# A Helical Minibinder on a DUF3842 Family Protein

The surface covered by the binder lay on a DUF3842 family protein from Sporolactobacillus, where strands, helices and loops brought hydrophobic and charged side chains close together. The binder, 77 residues long, met it with two helices.

Target sequence: MKIAVMDGQGAGLGQTLIKKMRQNLPGDWIIIALGTNTCGTSKMVRSGATIGMSGEKAFCAFCRREAIDCIIAPIGILQPGSIHGEITESMTHAFTQLSCKKYILPVHHPKLLIPCTADIPIKQFIDDIITDLKKVCS

Starting binder: SIKEILEIAYDIVLAMQFDLIDILTIVTDEEEEEDDDDDEEKLEKLKKAVIEEMNVLEPLNEKLKKMIKKEEEKEKQ

Computed backbone of the complex, before any changes:
């Protein structure tokens, strides 16, 4: 299994997700951290990602070149200018062109609101993703 | 120009990272199929070495990106 985890800024969400993945999923799964900056990427690797890559060019090239089983990303990846301007049009395009299964975390976004998700703890979204991964990849 | 040289260097390092990902994928797939404990141990050592090289290359890319940004700012001034 080869899974990508994308996050922006300090990657706090990505860290929490990856820690839970390592606690609950097979240890031989390749987890690739795709951060917007080295600091966030390094935190995700220390949390259990196998390897990390940083930045727009690396993310876009990764999406074009690598065949992966799924990708997990915050909802901001769908809207250029999101995550304090860290998400570019090229990143959104590359993400949407991926043919793999995509898990979108519906975390706080000023313009992309999904009804009935505002009161759900982020932990529940992460737990749901991990449960689904156990079914699909067993 | 210095900016062009830095961009070429960045692209070279990025290509190396993708080659290492390919090796990691092959080694992980082979490790799952290997029945011999000694050969499985050799594959695990190679896997760890590949991961260590990726950890070295990732911050180098960030350094190159910062240098490129500095050259862009000089061109705007």
């Amino acid at each position: 299994m080869k899974i990508a985890v994308m996050d922006g800024q300090g990657a706090g969400l990505g860290q929490t997700l990856i820690k839970k993945m390592r606690q609950n999923l097979p240890g031989d799964w390749i987890i690739i951290a795709l951060g917007t900056n080295t600091c966030g990427t390094s935190k995700m690797v220390r949390s259990g990602a196998t390897i990390g890559m940083s930045g727009e060019k690396a993310f876009c090239a990764f999406c074009r070149r690598e065949a992966i089983d799924c990708i997990i990303a915050p909802i901001g990846i769908l809207q250029p200018g999101s995550i304090h301007g860290e998400i570019t049009e090229s990143m959104t395009h590359a993400f949407t062109q991926l043919s793999c299964k995509k898990y979108i975390l519906p975390v706080h976004h000023p313009k992309l609101l999904i009804p009935c998700t505002a009161d759900i703890p982020i932990k529940q979204f992460i737990d749901d993703i991990i449960t689904d991964l156990k079914k699909v990849c067993s | 120009s210095i900016k062009e040289i830095l961009e070429i260097a960045y692209d070279i390092v990025l290509a190396m990272q993708f080659d290492l990902i390919d090796i990691l994928t092959i080694v992980t797939d082979e490790e799952e199929e290997e029945d011999d404990d000694d050969d499985e141990e050799k594959l695990e050592k190679l896997k760890k070495a590949v991961i260590e090289e990726m950890n070295v290359l990732e911050p180098l890319n960030e350094k190159l990106k910062k240098m490129i940004k500095k050259e862009e700012e000089k061109e705007k001034q």

All structures and binding outcomes were computed, and none was measured. Each mutant was built on and compared with the template, the best design up to that point.

## 1. Q to Y at position 17

With Q to Y introduced at position 17, the predicted affinity fell. Q17, in the binder's first helix, had rested against the target's M53. The mutant could not be placed reliably, so its contacts were unknown, but a rigid aromatic ring may have fitted less easily than flexible glutamine.

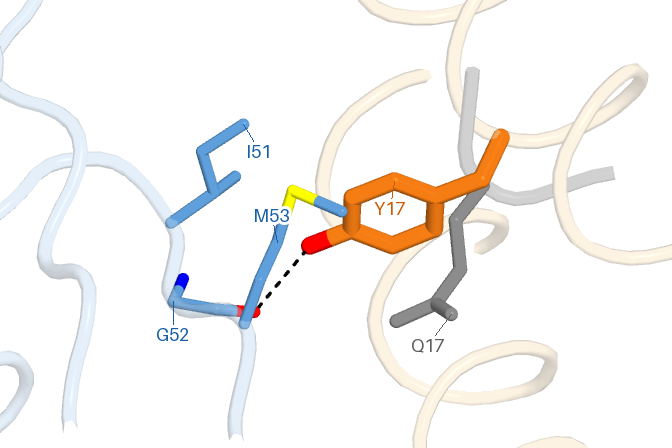
Q to Y at binder position 17 near target I51, G52 and M53, with the old side chain gray, the new one orange and target residues blue. Each close-up shows one of several predicted models, with close polar atoms joined by dashes; a bond that most other predictions lack is treated as absent in the text.

## 2. E to I at position 32 and K to I at position 47

Once E to I at position 32 and K to I at position 47 were made, the binder was expected to grip more loosely. Binder E32 had lain near the like-charged target D28, which binder K47 only grazed. Isoleucines offer a carboxylate no polar partner, but no dependable pose emerged, and neither substitution could be blamed individually.

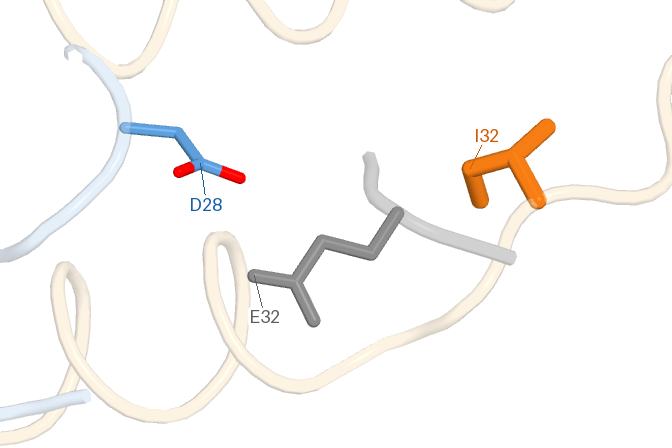
E to I at position 32 near target D28, with the mutant laid onto the template's pose.

## 3. E to T at position 62

Against the template, E to T at position 62 likely tied on binding. Threonine, like glutamate before it, touched and hydrogen-bonded to the target's T38 from the second helix. The charge appeared dispensable, and the template was retained.

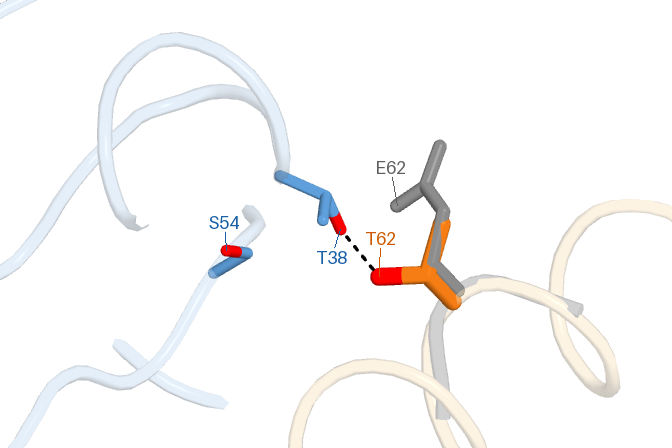
E to T at position 62, with target T38 and S54.

## 4. F to K at position 18

Given F to K at position 18, the binder was predicted to bind far worse. Its F18 had nestled among target M53, A61, F62, R65 and E66. No reliable pose was found with lysine, which presumably could not replace the ring's broad nonpolar surface and would be costly to bury.

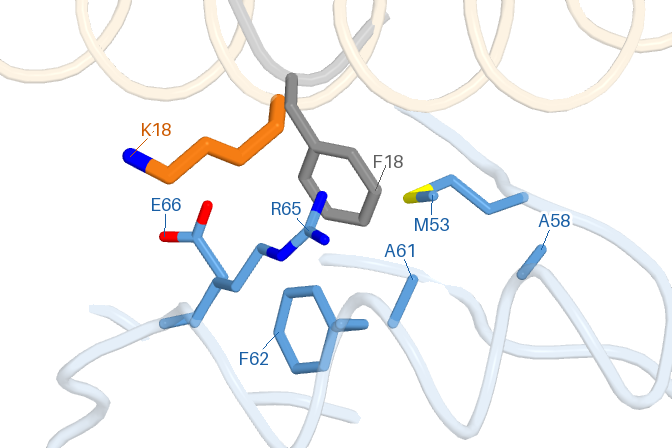
F to K at position 18, with target M53, A58, A61, F62, R65 and E66.

## 5. I to M at position 51

The modelled interaction of the mutant with I to M at position 51 kept about the template's strength. This second-helix isoleucine had touched the target's T50 and I51, whereas methionine reached only T50. A flexible hydrophobic chain seemed an adequate replacement, but it was not adopted.

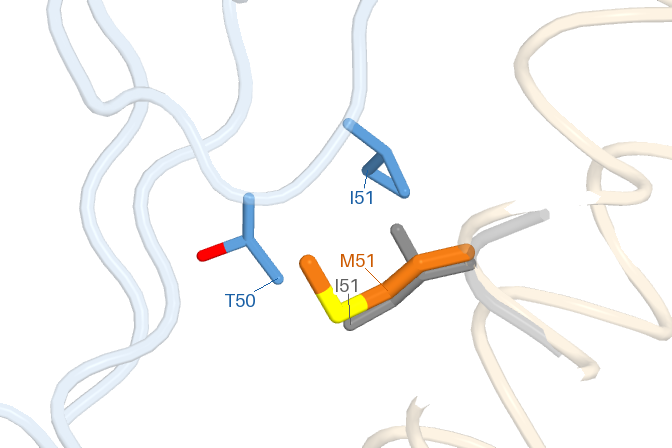
I to M at binder position 51, with target T50 and I51.

## 6. L to T at position 24

With L to T introduced at position 24, the computed affinity fell sharply. Binder L24 had lain against target I30 and I51, both on strands. The mutant's placement was uncertain, but threonine, shorter and partly polar, probably covered these isoleucines poorly.

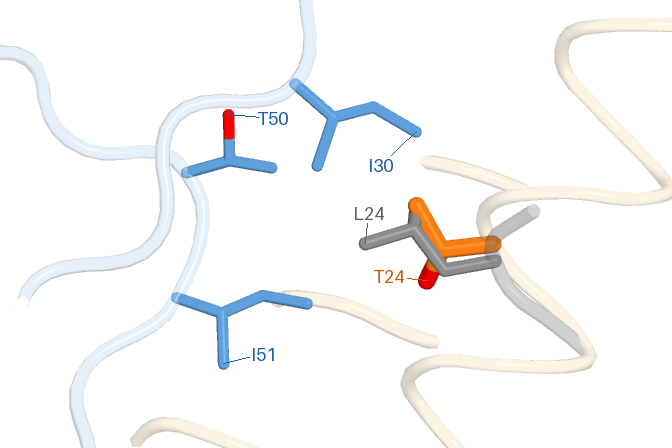
L to T at position 24, with target I30, T50 and I51.

## 7. M to H at position 54

Once M to H was made at position 54, the binder was predicted to grip more tightly. Histidine preserved methionine's contact with target I51. One turn along the second helix, binder E58 lost its hydrogen bond to target T38 and gained one to the backbone of target S54. The benefit may therefore have been indirect. This mutant became the template.

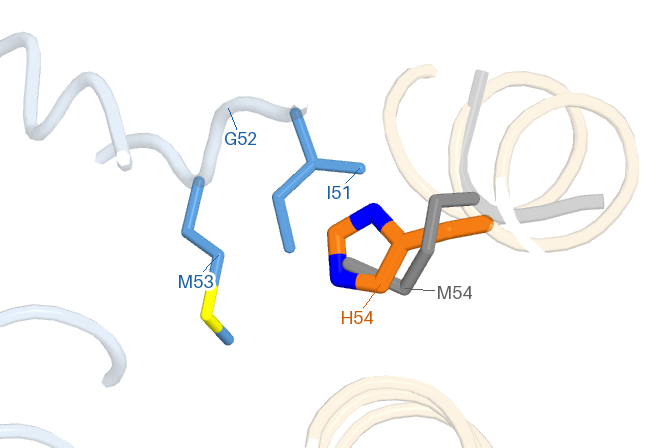
M to H at position 54, with target I51, G52 and M53.

## 8. T to I at position 25

Against the template, T to I at position 25 likely lost on binding. Binder T25 had hydrogen-bonded to target K2, which isoleucine could only lean against. A new hydrogen bond from binder K65 to the backbone of target S54 apparently did not make up for the missing hydroxyl.

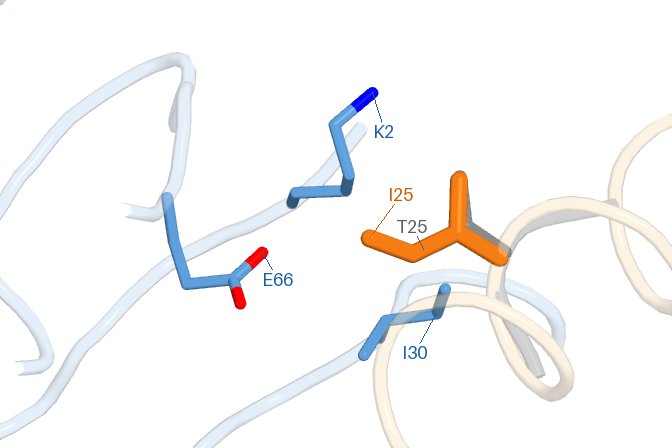
T to I at position 25, with target K2, I30 and E66.

## 9. E to D at position 32

Given E to D at position 32, the binder was expected to bind much as before. The shorter acid still sat near target D28, leaving like charges together, and the template was unchanged.

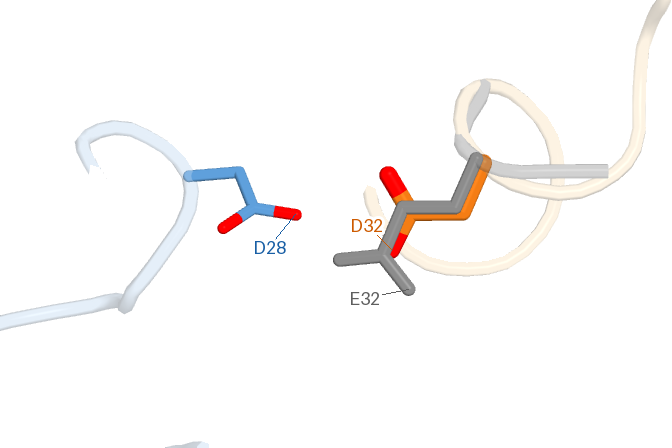
E to D at position 32, with target D28.

## 10. A to D at position 15 and K to M at position 65

With A to D at position 15 and K to M at position 65, the modelled interaction gained strength. Binder A15 had made no lasting contact, whereas aspartate formed a salt bridge with target R65. Binder K65 had brushed target S54 and G55, and methionine instead lightly touched target K57. Binder I21 also gained contact with target E66.

The salt bridge was an attractive explanation, but removing a positive charge near K57 might also have helped, and neither substitution was tested alone. Both were carried forward.

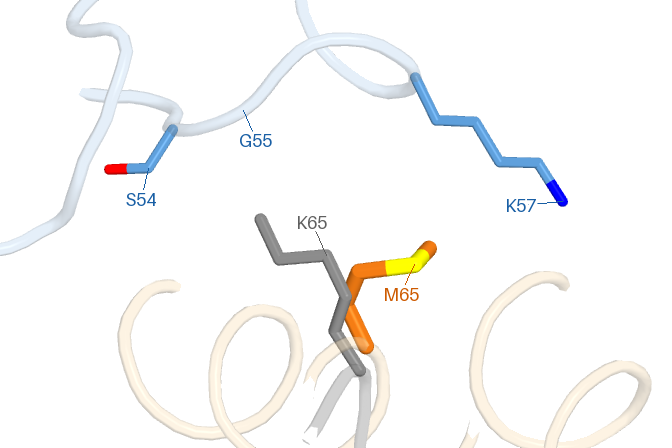
K to M at binder position 65, with target S54, G55 and K57.

## 11. L to A at position 14 and D to E at position 22

With L to A at position 14 and D to E at position 22 introduced, the predicted affinity fell. Binder L14 had rested on target A58, and binder D22 had lain near the like-charged target E66. Neither replacement held a persistent contact. Lost hydrophobic packing was a plausible cause, although the two effects could not be separated.

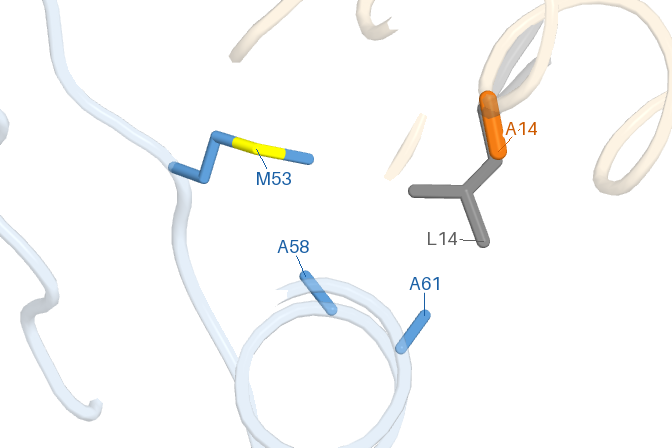
L to A at position 14, with target M53, A58 and A61.

## 12. L to I at position 14 and D to Y at position 15

Once L to I at position 14 and D to Y at position 15 were made, the binder was expected to grip far more loosely. Isoleucine touched target K57 rather than A58, while tyrosine lay against target R65 without aspartate's salt bridge. Binder I21 lost contact with target E66. Altered packing, lost charge pairing or both could have been responsible.

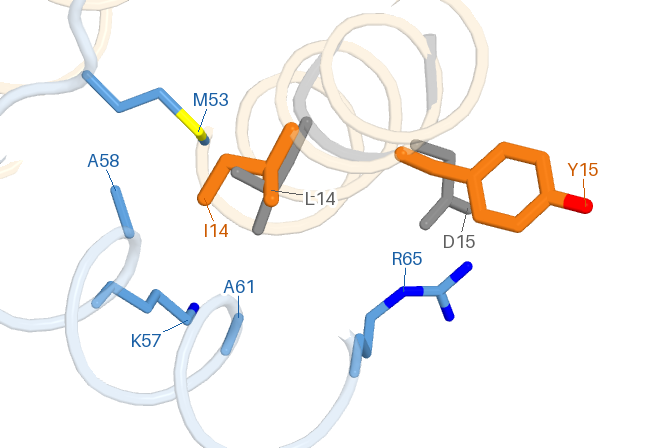
L to I at position 14 and D to Y at position 15, with target M53, K57, A58, A61 and R65.

## 13. L to D at position 14

Against the template, L to D at position 14 likely lost heavily on binding. Aspartate gave up leucine's contact with target A58 and formed a salt bridge with target R65, while binder E32 came against target D28. Every replacement at position 14 had lost the A58 contact, suggesting that leucine's nonpolar fit was worth more than another charge pair.

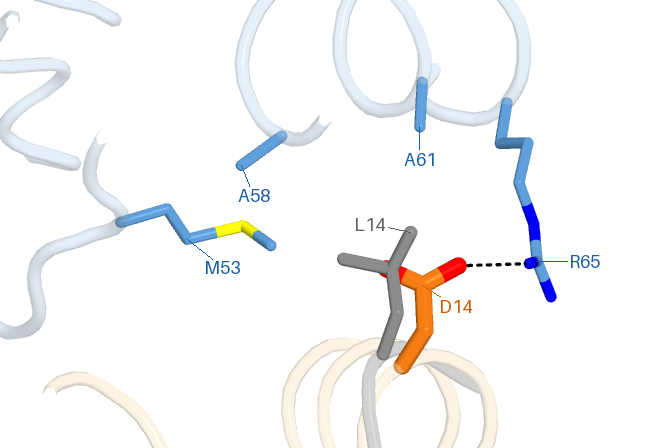
L to D at position 14, with target M53, A58, A61 and R65.

## 14. I to F at position 51

Given I to F at position 51, the binder was predicted to bind far worse. Phenylalanine kept contact with target T50 but not target I51. So had the tolerated methionine, making that loss an insufficient explanation. Here, however, binder L24 also left target I30, binder I21 met target I32, and binder H54 touched target G52 and hydrogen-bonded to its backbone. The rigid ring may have forced a less favorable seating.

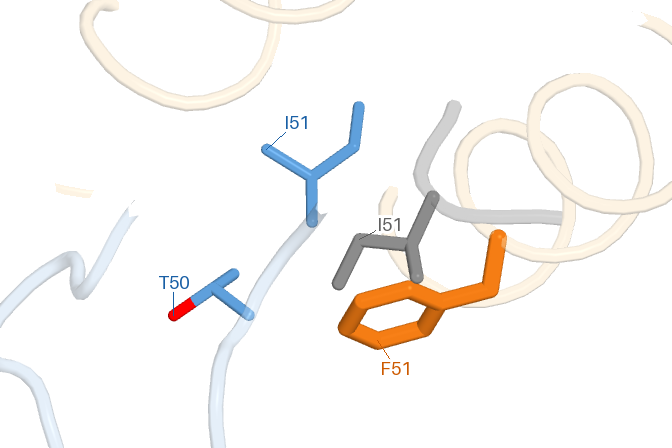
I to F at binder position 51, with target T50 and I51.

## 15. E to N at position 32

The computed interaction of the mutant with E to N at position 32 roughly matched the template's strength. Asparagine touched and hydrogen-bonded to target D28, removing the like-charge pairing. Since even this brought no clear gain, the site seemed to contribute little, and glutamate stayed.

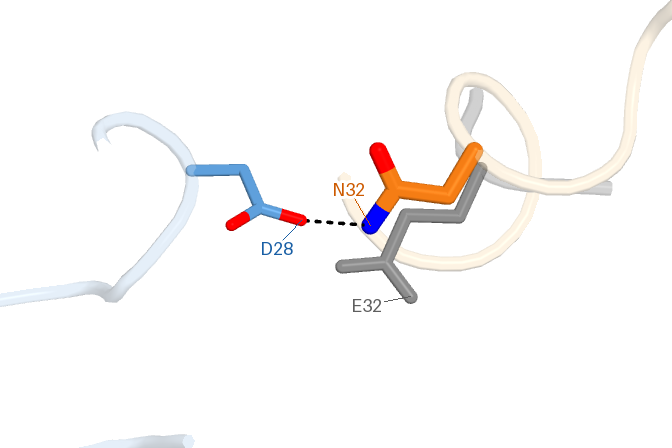
E to N at position 32, with target D28.

## 16. E to N at position 62

With E to N introduced at position 62, the predicted affinity rose. Both residues touched target T38, but the mutant added contacts between binder H54 and target M53, and between binder E58 and target G52. Asparagine may have let the second helix settle more closely. Small size and neutrality alone did not explain this, since threonine had tied on an earlier template. This mutant became the template.

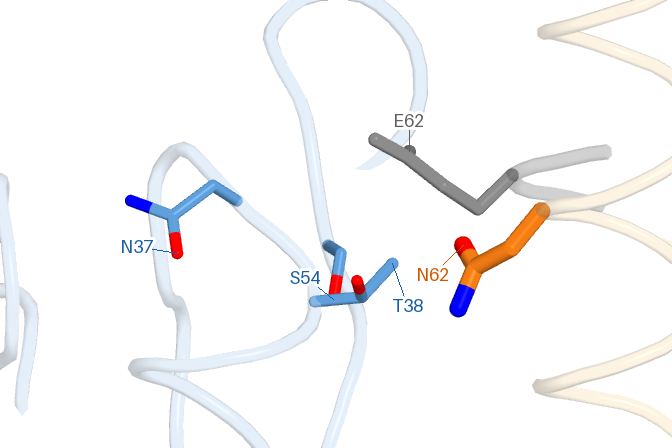
E to N at position 62, with target N37, T38 and S54.

## 17. Y to H at position 10

Once Y to H was made at position 10, the binder was expected to grip more loosely. Both rings lay against target K57. Binder L14 now touched K57 too, binder M65 moved from K57 to target S54, and binder N62 hydrogen-bonded to target T38. These contacts did not clearly explain the decline, though the smaller ring may have covered the lysine less well.

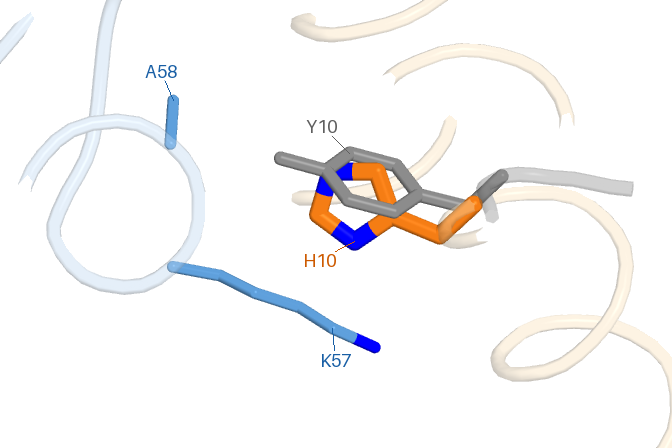
Y to H at position 10, with target K57 and A58.

## What the target asked of a binder

The best design was mutant 16, predicted to bind far better than the starting binder. It carried A to D at position 15, M to H at position 54, E to N at position 62 and K to M at position 65.

Final binder: SIKEILEIAYDIVLDMQFDLIDILTIVTDEEEEEDDDDDEEKLEKLKKAVIEEHNVLEPLNNKLMKMIKKEEEKEKQ

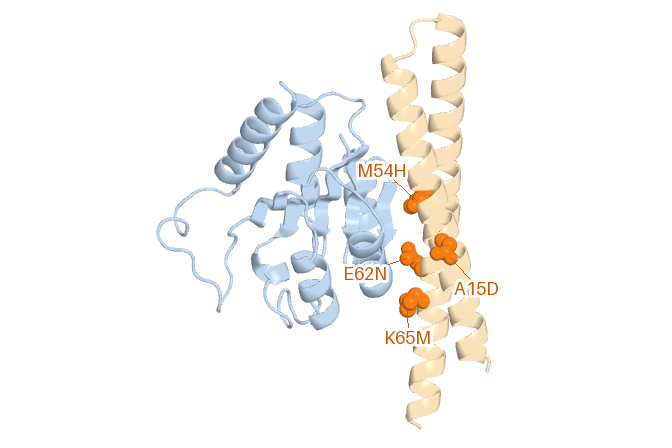
The final complex, with the target pale blue, the binder pale orange and side chains that differ from the start as orange spheres.

The predictions favored a hydrophobic face on the binder's first helix: L14 against target A58, the F18 ring among target M53, A61 and F62, and L24 against target I30. Around it they preferred Y10 beside target K57, Q17 over target M53, and T25 hydrogen-bonded to target K2. Binder D11 and D15 paired with target K57 and R65, although D11 was never varied and D15 was favored only together with M65.

On the second helix, they favored H54 and N62 flanking E58, which hydrogen-bonded to target S54, and an isoleucine or methionine at position 51. Position 32 accepted any of the acids or the amide tried alone.

The predictions argued against charges at binder positions 14 and 18, a small polar residue at 24, large aromatic rings at 17 and 51, and loss of the hydroxyl at 25. New salt bridges or hydrogen bonds did not rescue mutants that had disturbed the hydrophobic fit.